# Reshaping a minibinder for an Acinetobacter inositol monophosphatase family protein

The target, an Acinetobacter inositol monophosphatase family protein (possibly one domain of it): RQWYQYQQNLADYKQIQVGLSHGSKDVRYQPFMDHIAQQYPVVRREAGSAYKFCMMLEGVIDIYPRFHPTSEWDTSAGQGLLESIGGGLLSLQKEPFAYNARSSVLNNGFIAFTNQVTRTLSLEALAQVKL

The starting minibinder, 80 residues long: MDVEEFIDIAIEASARYYFPNEDPRVTAREISAIKAEVRREVRRLRRRGLSEKEIRRRVFEHLQHLDGYFRMLILARRRR

Predicted structure:
């Protein structure tokens, strides 16, 4: 198996690559990224929604915050793929997503991460954001 | 993660999230059909010379519509 497909869950980051949508304007992204920047240089990676999960698997995005509503079908495959490498995806309330549980197909956004280190950093950064 | 593993993980994870209490045998034929269709498209894209990275991205974009497909499967089963 290729090494990049099984990213190590170790915490030796030289920088943190944050995935953002093109033209992200939500005021919440800046305090989120500012918190991370206290510990690591932050690199912004702008891409379309579908491609950002793939870029996470490729090692070019470490954390993908989304502070805008999205549908359940945008996240289910991405969540599964991230979990297979030791990462995951949580709601903005820091809870697991529930799929097909109610008639609603929208959610308020998510935080996606590639491992336990990026999970912890993401949740700490999210705590700095007024939702 | 190669493209074949990517397809299996993505489709199976989505099925588990949407049908967490469903016996996997109930959806197995439909899941197999989805995988086969995606694999045919992968072979087509490889013949066109697309990189494995680009193929994964195109496959992922297609798979994001799986929610609607699974909801249709639920409705079809209720008619039986």
């Amino acid at each position: 198996r290729q090494w990049y497909q099984y990213q190590q869950n170790l915490a030796d980051y030289k920088q943190i690559q944050v995935g953002l949508s093109h033209g992200s304007k939500d005021v919440r992204y800046q305090p989120f990224m500012d918190h991370i920047a206290q510990q690591y240089p932050v690199v912004r990676r702008e891409a379309g929604s579908a491609y950002k999960f793939c870029m996470m698997l490729e090692g070019v995005i470490d954390i993908y915050p989304r502070f805008h509503p999205t549908s359940e079908w945008d996240t289910s495959a991405g969540q599964g793929l991230l979990e297979s490498i030791g990462g995951g995806l949580l709601s903005l309330q820091k809870e697991p997503f529930a799929y097909n549980a109610r008639s609603s197909v929208l959610n308020n956004g998510f935080i996606a991460f590639t491992n336990q280190v990026t999970r912890t950093l993401s949740l700490e950064a999210l705590a700095q954001v007024k939702l | 993660m190669d493209v074949e593993e990517f397809i299996d993980i993505a489709i199976e994870a989505s099925a588990r999230y949407y049908f967490p209490n469903e016996d996997p045998r109930v959806t197995a034929r439909e899941i197999s059909a989805i995988k086969a269709e995606v694999r045919r498209e992968v072979r087509r894209l490889r013949r066109r010379g697309l990189s494995e990275k680009e193929i994964r991205r195109r496959v992922f974009e297609h798979l994001q519509h799986l929610d609607g497909y699974f909801r249709m499967l639920i409705l079809a089963r209720r008619r039986r």

The site is mostly helical. Binder helices 1 and 3 cover a largely nonpolar target patch that includes Ala50, Phe53, Cys54, Ala77 and Leu81. Around it lie the target's acidic Glu58, Glu72 and Glu83, its aromatic Trp73, and a loop carrying Tyr99 and Asn100.

All structures and binding outcomes here are computed, not measured. Each mutant is built on the running best and compared with it.

## 1. D67N

Q: What happens when D67N removes a negative charge from binder helix 3?

A: Predicted affinity is about the same, so the starting design stays. Aspartate and asparagine both rest against target Trp73, suggesting that this contact needs no charge.

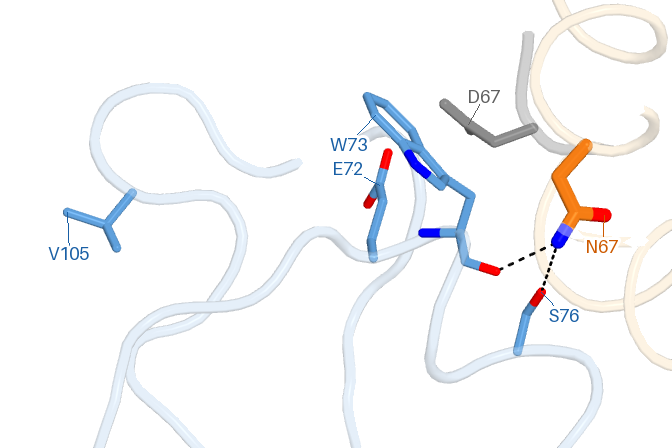
D67N, with the old side chain gray, the new one orange, and target Glu72, Trp73, Ser76 and Val105 blue. Here and below, any dashes link polar atoms that lie close in one sampled model; a bond that most other predictions lack is treated as absent in the text.

## 2. F60R

Q: How does F60R, trading a helix 3 ring for a charged chain, fare?

A: The mutant is predicted to bind far worse and is dropped. Binder Phe60 nestles among target Ala50, Phe53, Cys54, Ala77, Gly78 and Leu81. With arginine, the binder cannot be placed reliably, probably because burying a charge here is costly.

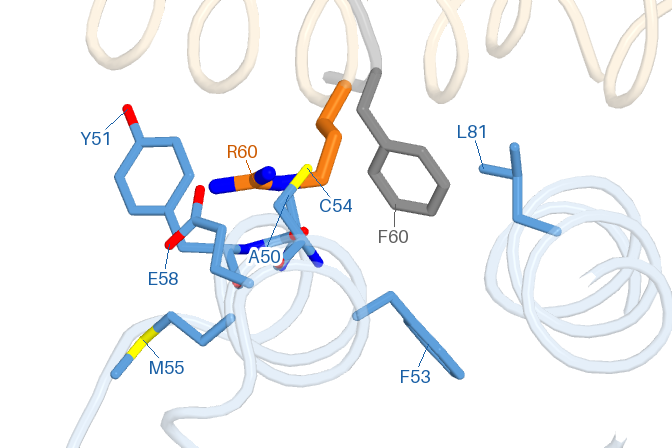
F60R overlaid on the earlier pose, near target Ala50, Phe53, Cys54 and Leu81.

## 3. Y18Q

Q: What does Y18Q, a slimmer polar side chain in helix 1, do?

A: Predicted affinity is higher, and Y18Q joins the running best. Tyrosine touches target Ser76 and Tyr99 and hydrogen-bonds with Asn100 and the backbone of Glu72 and Trp73. Glutamine only leans on target Trp73. Elsewhere, binder Tyr17 gains a hydrogen bond to target Gln79, while binder Arg71 loses its salt bridge to target Glu72. These mixed changes do not readily explain the gain.

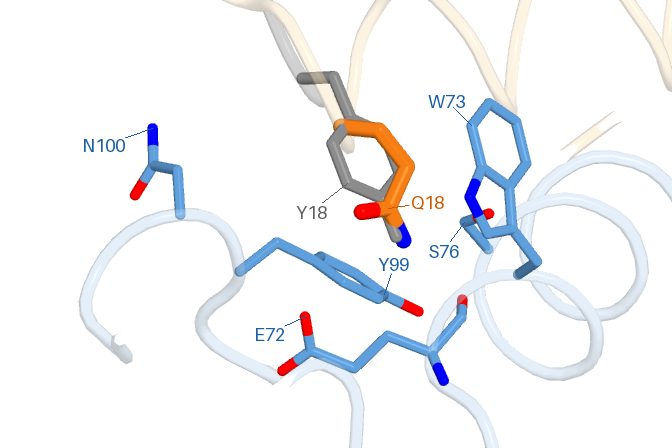
Y18Q beside target Glu72, Trp73, Ser76, Tyr99 and Asn100.

## 4. A10V

Q: What comes of adding bulk to helix 1 with A10V?

A: The substitution is computed to be unfavorable. Both residues touch target Leu81, but binder Tyr17 loses its hydrogen bond to target Gln79, and binder Phe60 its contact with target Gly78. Branched valine may nudge the helices out of position.

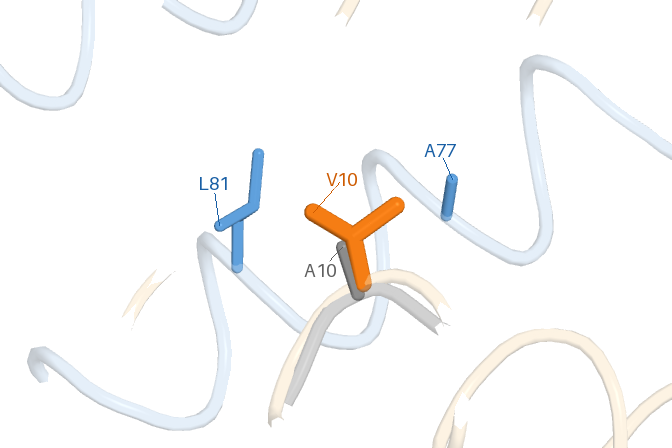
A10V facing target Ala77 and Leu81.

## 5. R57A

Q: How does trimming a helix 3 arginine with R57A turn out?

A: It scores below the running best. Binder Arg57 forms a salt bridge with target Glu58, hydrogen-bonds to Tyr51 and lies along Tyr51 and Cys54. Alanine keeps only a nonpolar contact with Tyr51. Binder Arg56 takes over the salt bridge, apparently without making up the loss.

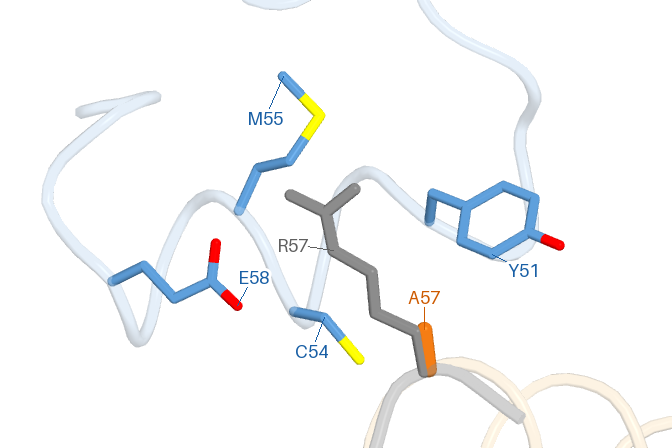
R57A near target Tyr51, Cys54, Met55 and Glu58.

## 6. A15R

Q: What if A15R adds a positive charge to helix 1?

A: Predicted affinity hardly moves, and alanine stays. Neither side chain makes lasting contact with the target, so the charge seems to have no partner.

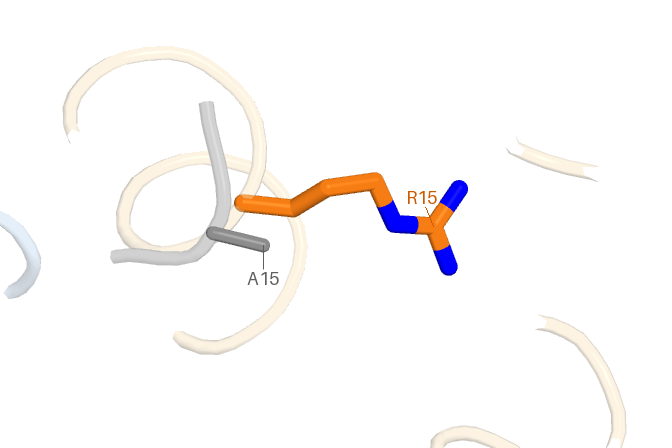
A15R, with no target residue close enough to draw.

## 7. Y17F

Q: What follows when Y17F removes a hydroxyl from helix 1?

A: The mutant scores about level with the running best, which keeps tyrosine. Phenylalanine gives up hydrogen bonds to target Gln79 and Glu83 but still lies against Ser76, Gln79 and Tyr99. The ring appears to matter more than its hydroxyl.

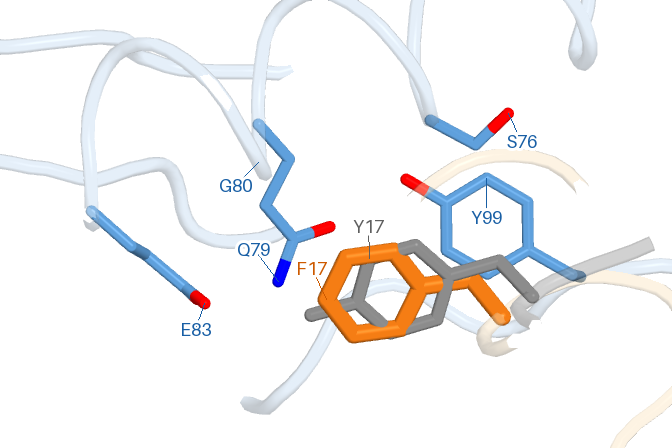
Y17F among target Ser76, Gln79, Glu83 and Tyr99.

## 8. F60L

Q: How does the nonpolar patch respond to F60L?

A: Predicted binding is essentially unchanged, and Phe60 stays. Leucine reaches target Ala50, Cys54 and Leu81, though no longer Phe53, Ala77 or Gly78. Set beside F60R, this suggests that the position needs a hydrophobic side chain, which need not be aromatic.

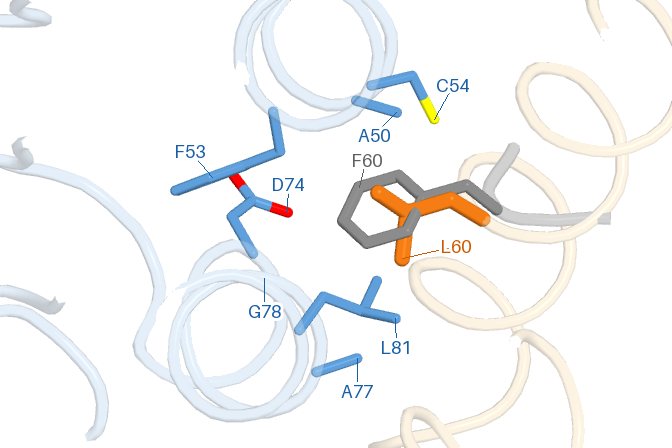
F60L with target Ala50, Phe53, Cys54, Ala77 and Leu81.

## 9. Q18A

Q: What does shortening the new glutamine with Q18A do?

A: Predicted affinity is lower, so glutamine remains. The contact with target Trp73 disappears, and alanine instead hydrogen-bonds through its backbone to target Asn100. A methyl group is probably too short to stand in for glutamine.

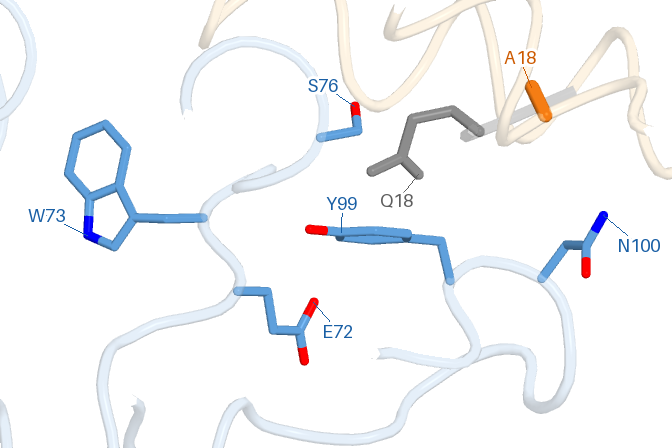
Q18A near target Glu72, Trp73, Ser76 and Asn100.

## 10. F60R

Q: How does F60R fare with Gln18 in the binder?

A: It scores far below the running best. Phe60's snug fit against target Ala50, Phe53, Leu81 and their neighbors again gives way to an uncertain placement. The mismatch between charge and nonpolar surface appears to persist.

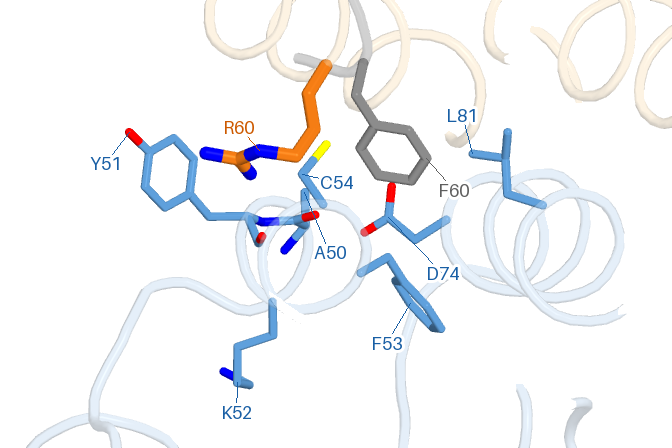
F60R overlaid on the earlier pose, beside target Ala50, Phe53, Cys54, Asp74 and Leu81.

## 11. R56L

Q: What happens when R56L makes a helix 3 position hydrophobic?

A: The substitution is computed to be strongly unfavorable. Binder Arg56 only grazes target Cys54 and Glu58, whereas leucine settles against target Trp3. Binder Met1, Arg57 and Phe60 lose contact with target Leu81, Cys54 and Gly78, respectively. A shifted fit, or less positive charge near Glu58, may be responsible.

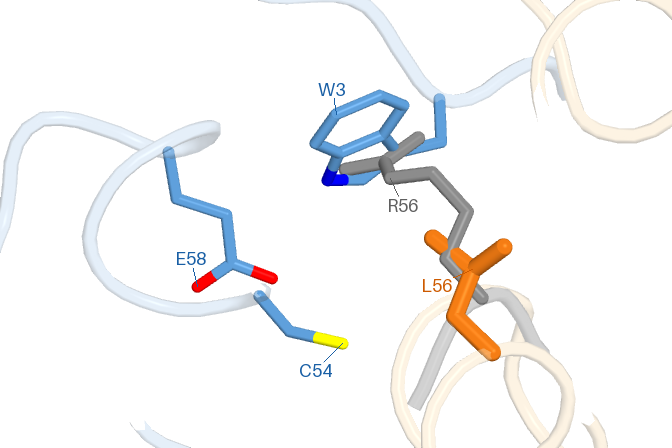
R56L with target Trp3, Cys54 and Glu58.

## 12. F6Y

Q: What is the effect of F6Y, which adds a hydroxyl to helix 1?

A: Predicted affinity is much lower. Binder Phe6 sits against target Cys54, Leu57 and Leu81, while tyrosine retains only the leucines. A hydroxyl is costly to bury without a hydrogen-bond partner, which may explain the drop.

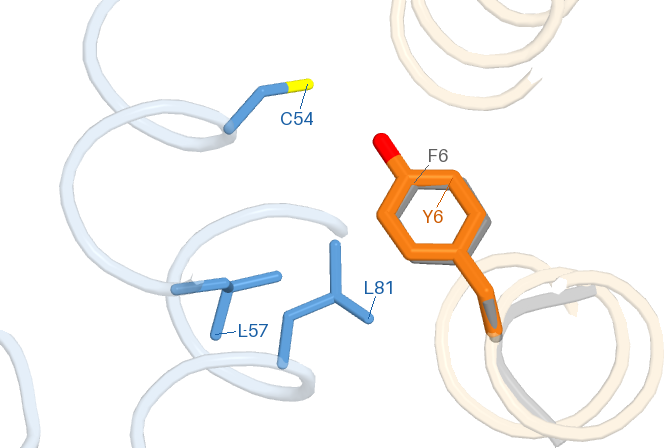
F6Y against target Cys54, Leu57 and Leu81.

## 13. P20N

Q: What does P20N do in the loop after helix 1?

A: The mutant is predicted to bind better and becomes the running best, carrying Y18Q too. Proline has no lasting target contact. Asparagine hydrogen-bonds to the backbone of target Tyr99 and, through its own backbone, to Asn100. Binder Asn21 and Glu22 also bond to Asn100, and binder Arg16 pairs with target Glu83, although binder Met1 and Ser14 lose contacts. Removing proline's rigid ring plausibly lets the two loops meet.

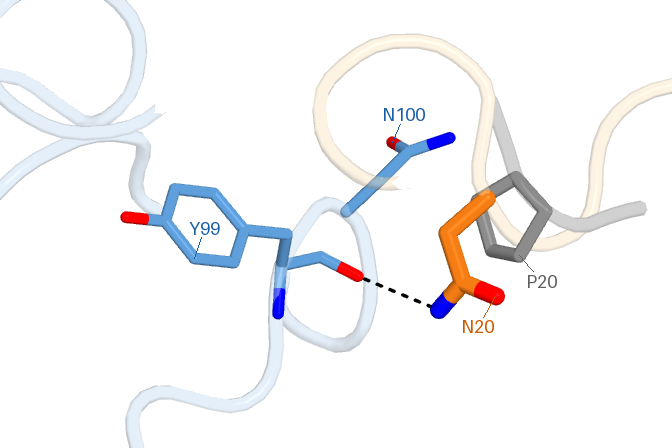
P20N beside target Tyr99 and Asn100.

## 14. Q18A

Q: How does Q18A turn out alongside Asn20?

A: It is predicted to bind far worse. Binder Gln18 now touches target Trp73 and Ser76 and hydrogen-bonds to Ser76 and the Glu72 backbone. Alanine holds none of these contacts. Glutamine's expanded role may be why the penalty is larger than before.

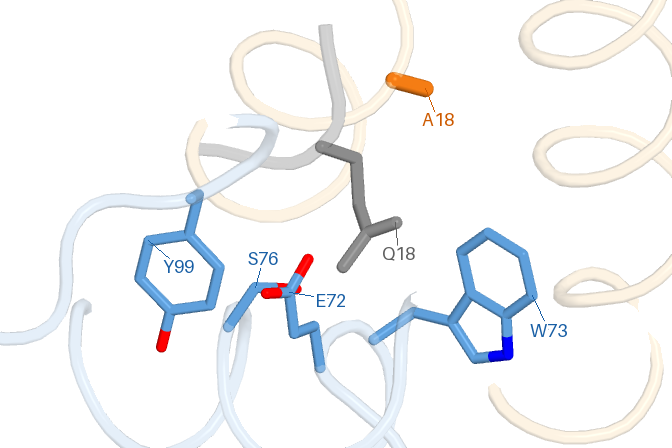
Q18A with target Glu72, Trp73, Ser76 and Tyr99.

## 15. R57Y

Q: What if R57Y puts an aromatic ring in place of this helix 3 charge?

A: The mutant scores far below the running best. Tyrosine keeps contact with target Tyr51 and Cys54 but replaces the Glu58 salt bridge with a hydrogen bond. Binder Lys53 pairs with Glu58 instead, while binder Gln18 and Asn20 lose hydrogen bonds. As with R57A, a neighbor's charge seems a poor replacement for arginine here.

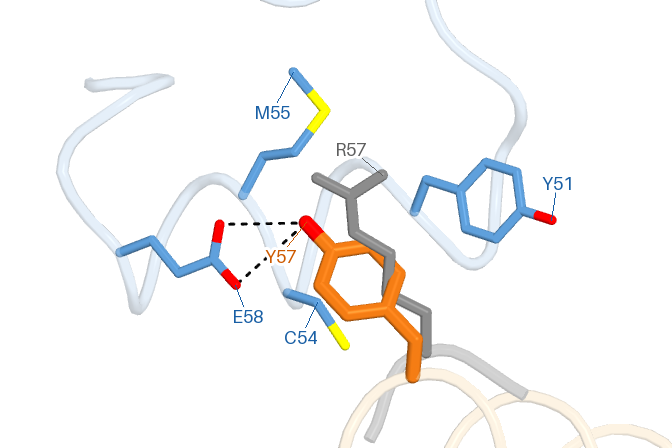
R57Y beside target Tyr51, Cys54, Met55 and Glu58.

## 16. Y17H

Q: How does Y17H, a smaller and more polar ring, compare?

A: Predicted affinity is far lower. Histidine still touches target Ser76 and Tyr99 but loses Gln79 and Glu83, and the salt bridge from binder Arg16 goes too. Since Y17F sheds the hydroxyl's bonds with little effect, reduced packing or added ring polarity is the likelier cause.

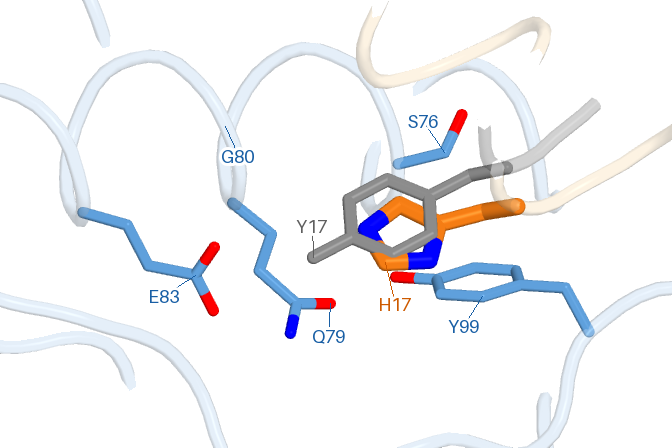
Y17H among target Ser76, Gln79, Glu83 and Tyr99.

## 17. A10G

Q: What results when A10G removes a methyl group from helix 1?

A: The substitution is computed to be highly unfavorable. Alanine presses on target Leu81, whereas glycine merely brushes Ala77 and Leu81. Among other shifts, binder Phe6 loses target Cys54 and binder Gln18 loses target Trp73. Glycine may leave a gap and loosen the helix. Given A10V, alanine seems to match the available space.

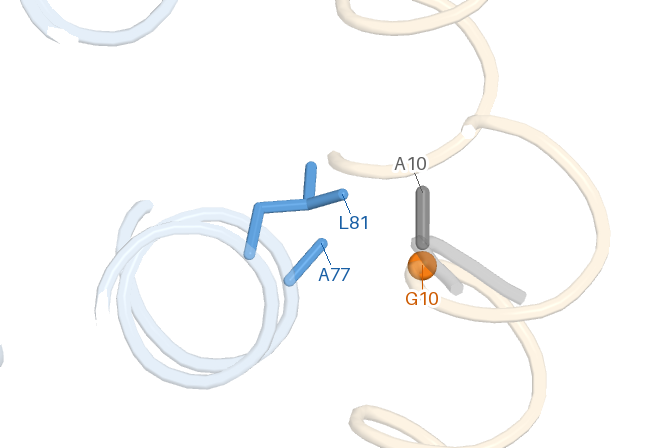
A10G facing target Ala77 and Leu81.

## 18. A76E

Q: What does A76E, a negative charge late in binder helix 3, do?

A: The mutant is predicted to bind much worse. Neither residue has a persistent target contact, so the contacts leave this result unexplained.

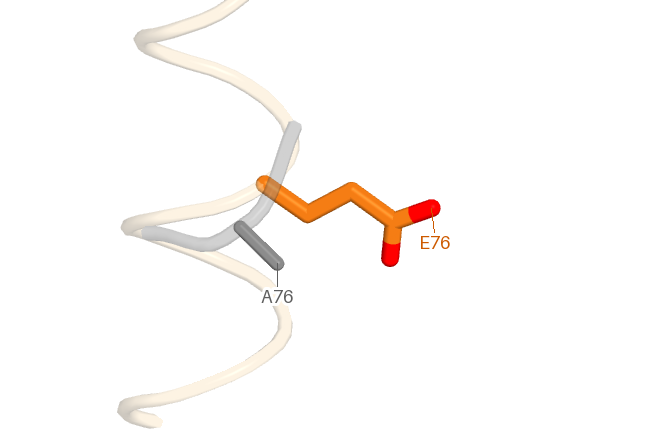
A76E, with the old binder overlaid on the new pose and no target residue close enough to draw.

## 19. Y17F

Q: How does Y17F fare with Asn20 in the binder?

A: Predicted affinity is again about the same, and tyrosine stays. The hydrogen bonds to target Gln79 and Glu83 vanish, while the ring still meets Ser76, Gln79 and Tyr99. This supports packing as the position's main contribution.

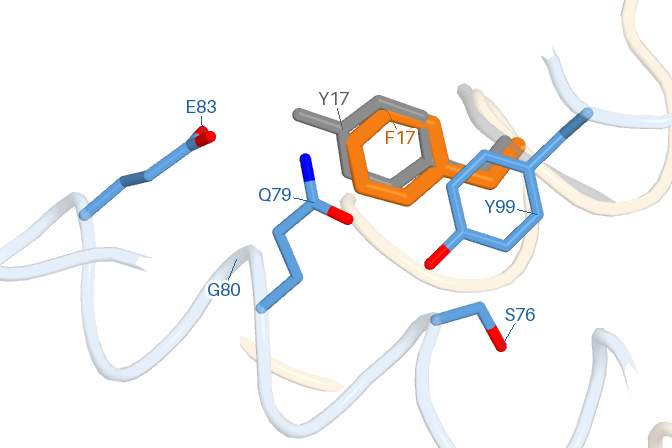
Y17F beside target Ser76, Gln79, Glu83 and Tyr99.

## The final design

The overall best carries Y18Q and P20N. It has a confidently modelled interface and is predicted to bind far better than the starting design.

Its sequence: MDVEEFIDIAIEASARYQFNNEDPRVTAREISAIKAEVRREVRRLRRRGLSEKEIRRRVFEHLQHLDGYFRMLILARRRR

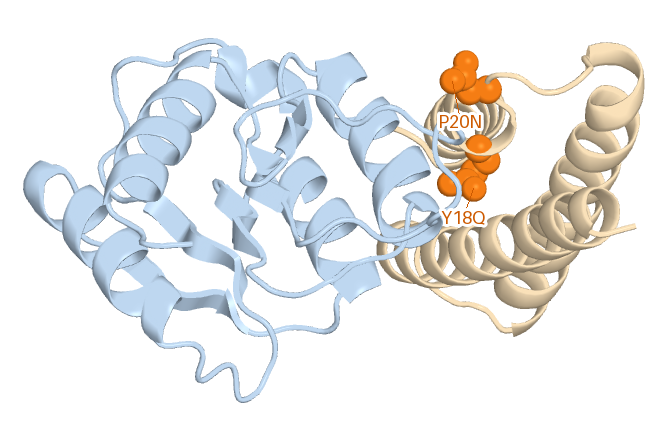
The final complex, with the target pale blue, the binder pale orange, and the Y18Q and P20N side chains as orange spheres.

## What this target wants

The predictions favor a hydrophobic center over target Cys54 and Leu81. In the binder, that means phenylalanine at position 6, alanine at 10, and phenylalanine or leucine at 60. Nearby, tyrosine or phenylalanine at 17 covers target Ser76, Gln79 and Tyr99.

At the edges, they favor polar side chains: binder Gln18 beside target Glu72, Trp73 and Ser76, and binder Asn20 against the target's Tyr99 and Asn100. Near target Glu58, they prefer arginine at binder positions 56 and 57.

They argue against a positive charge at binder position 60, a hydroxyl at 6, valine or glycine at 10, histidine at 17 and alanine at 18. Leucine at 56 and alanine or tyrosine at 57 are also disfavored, as is glutamate at 76, despite its lack of lasting target contact.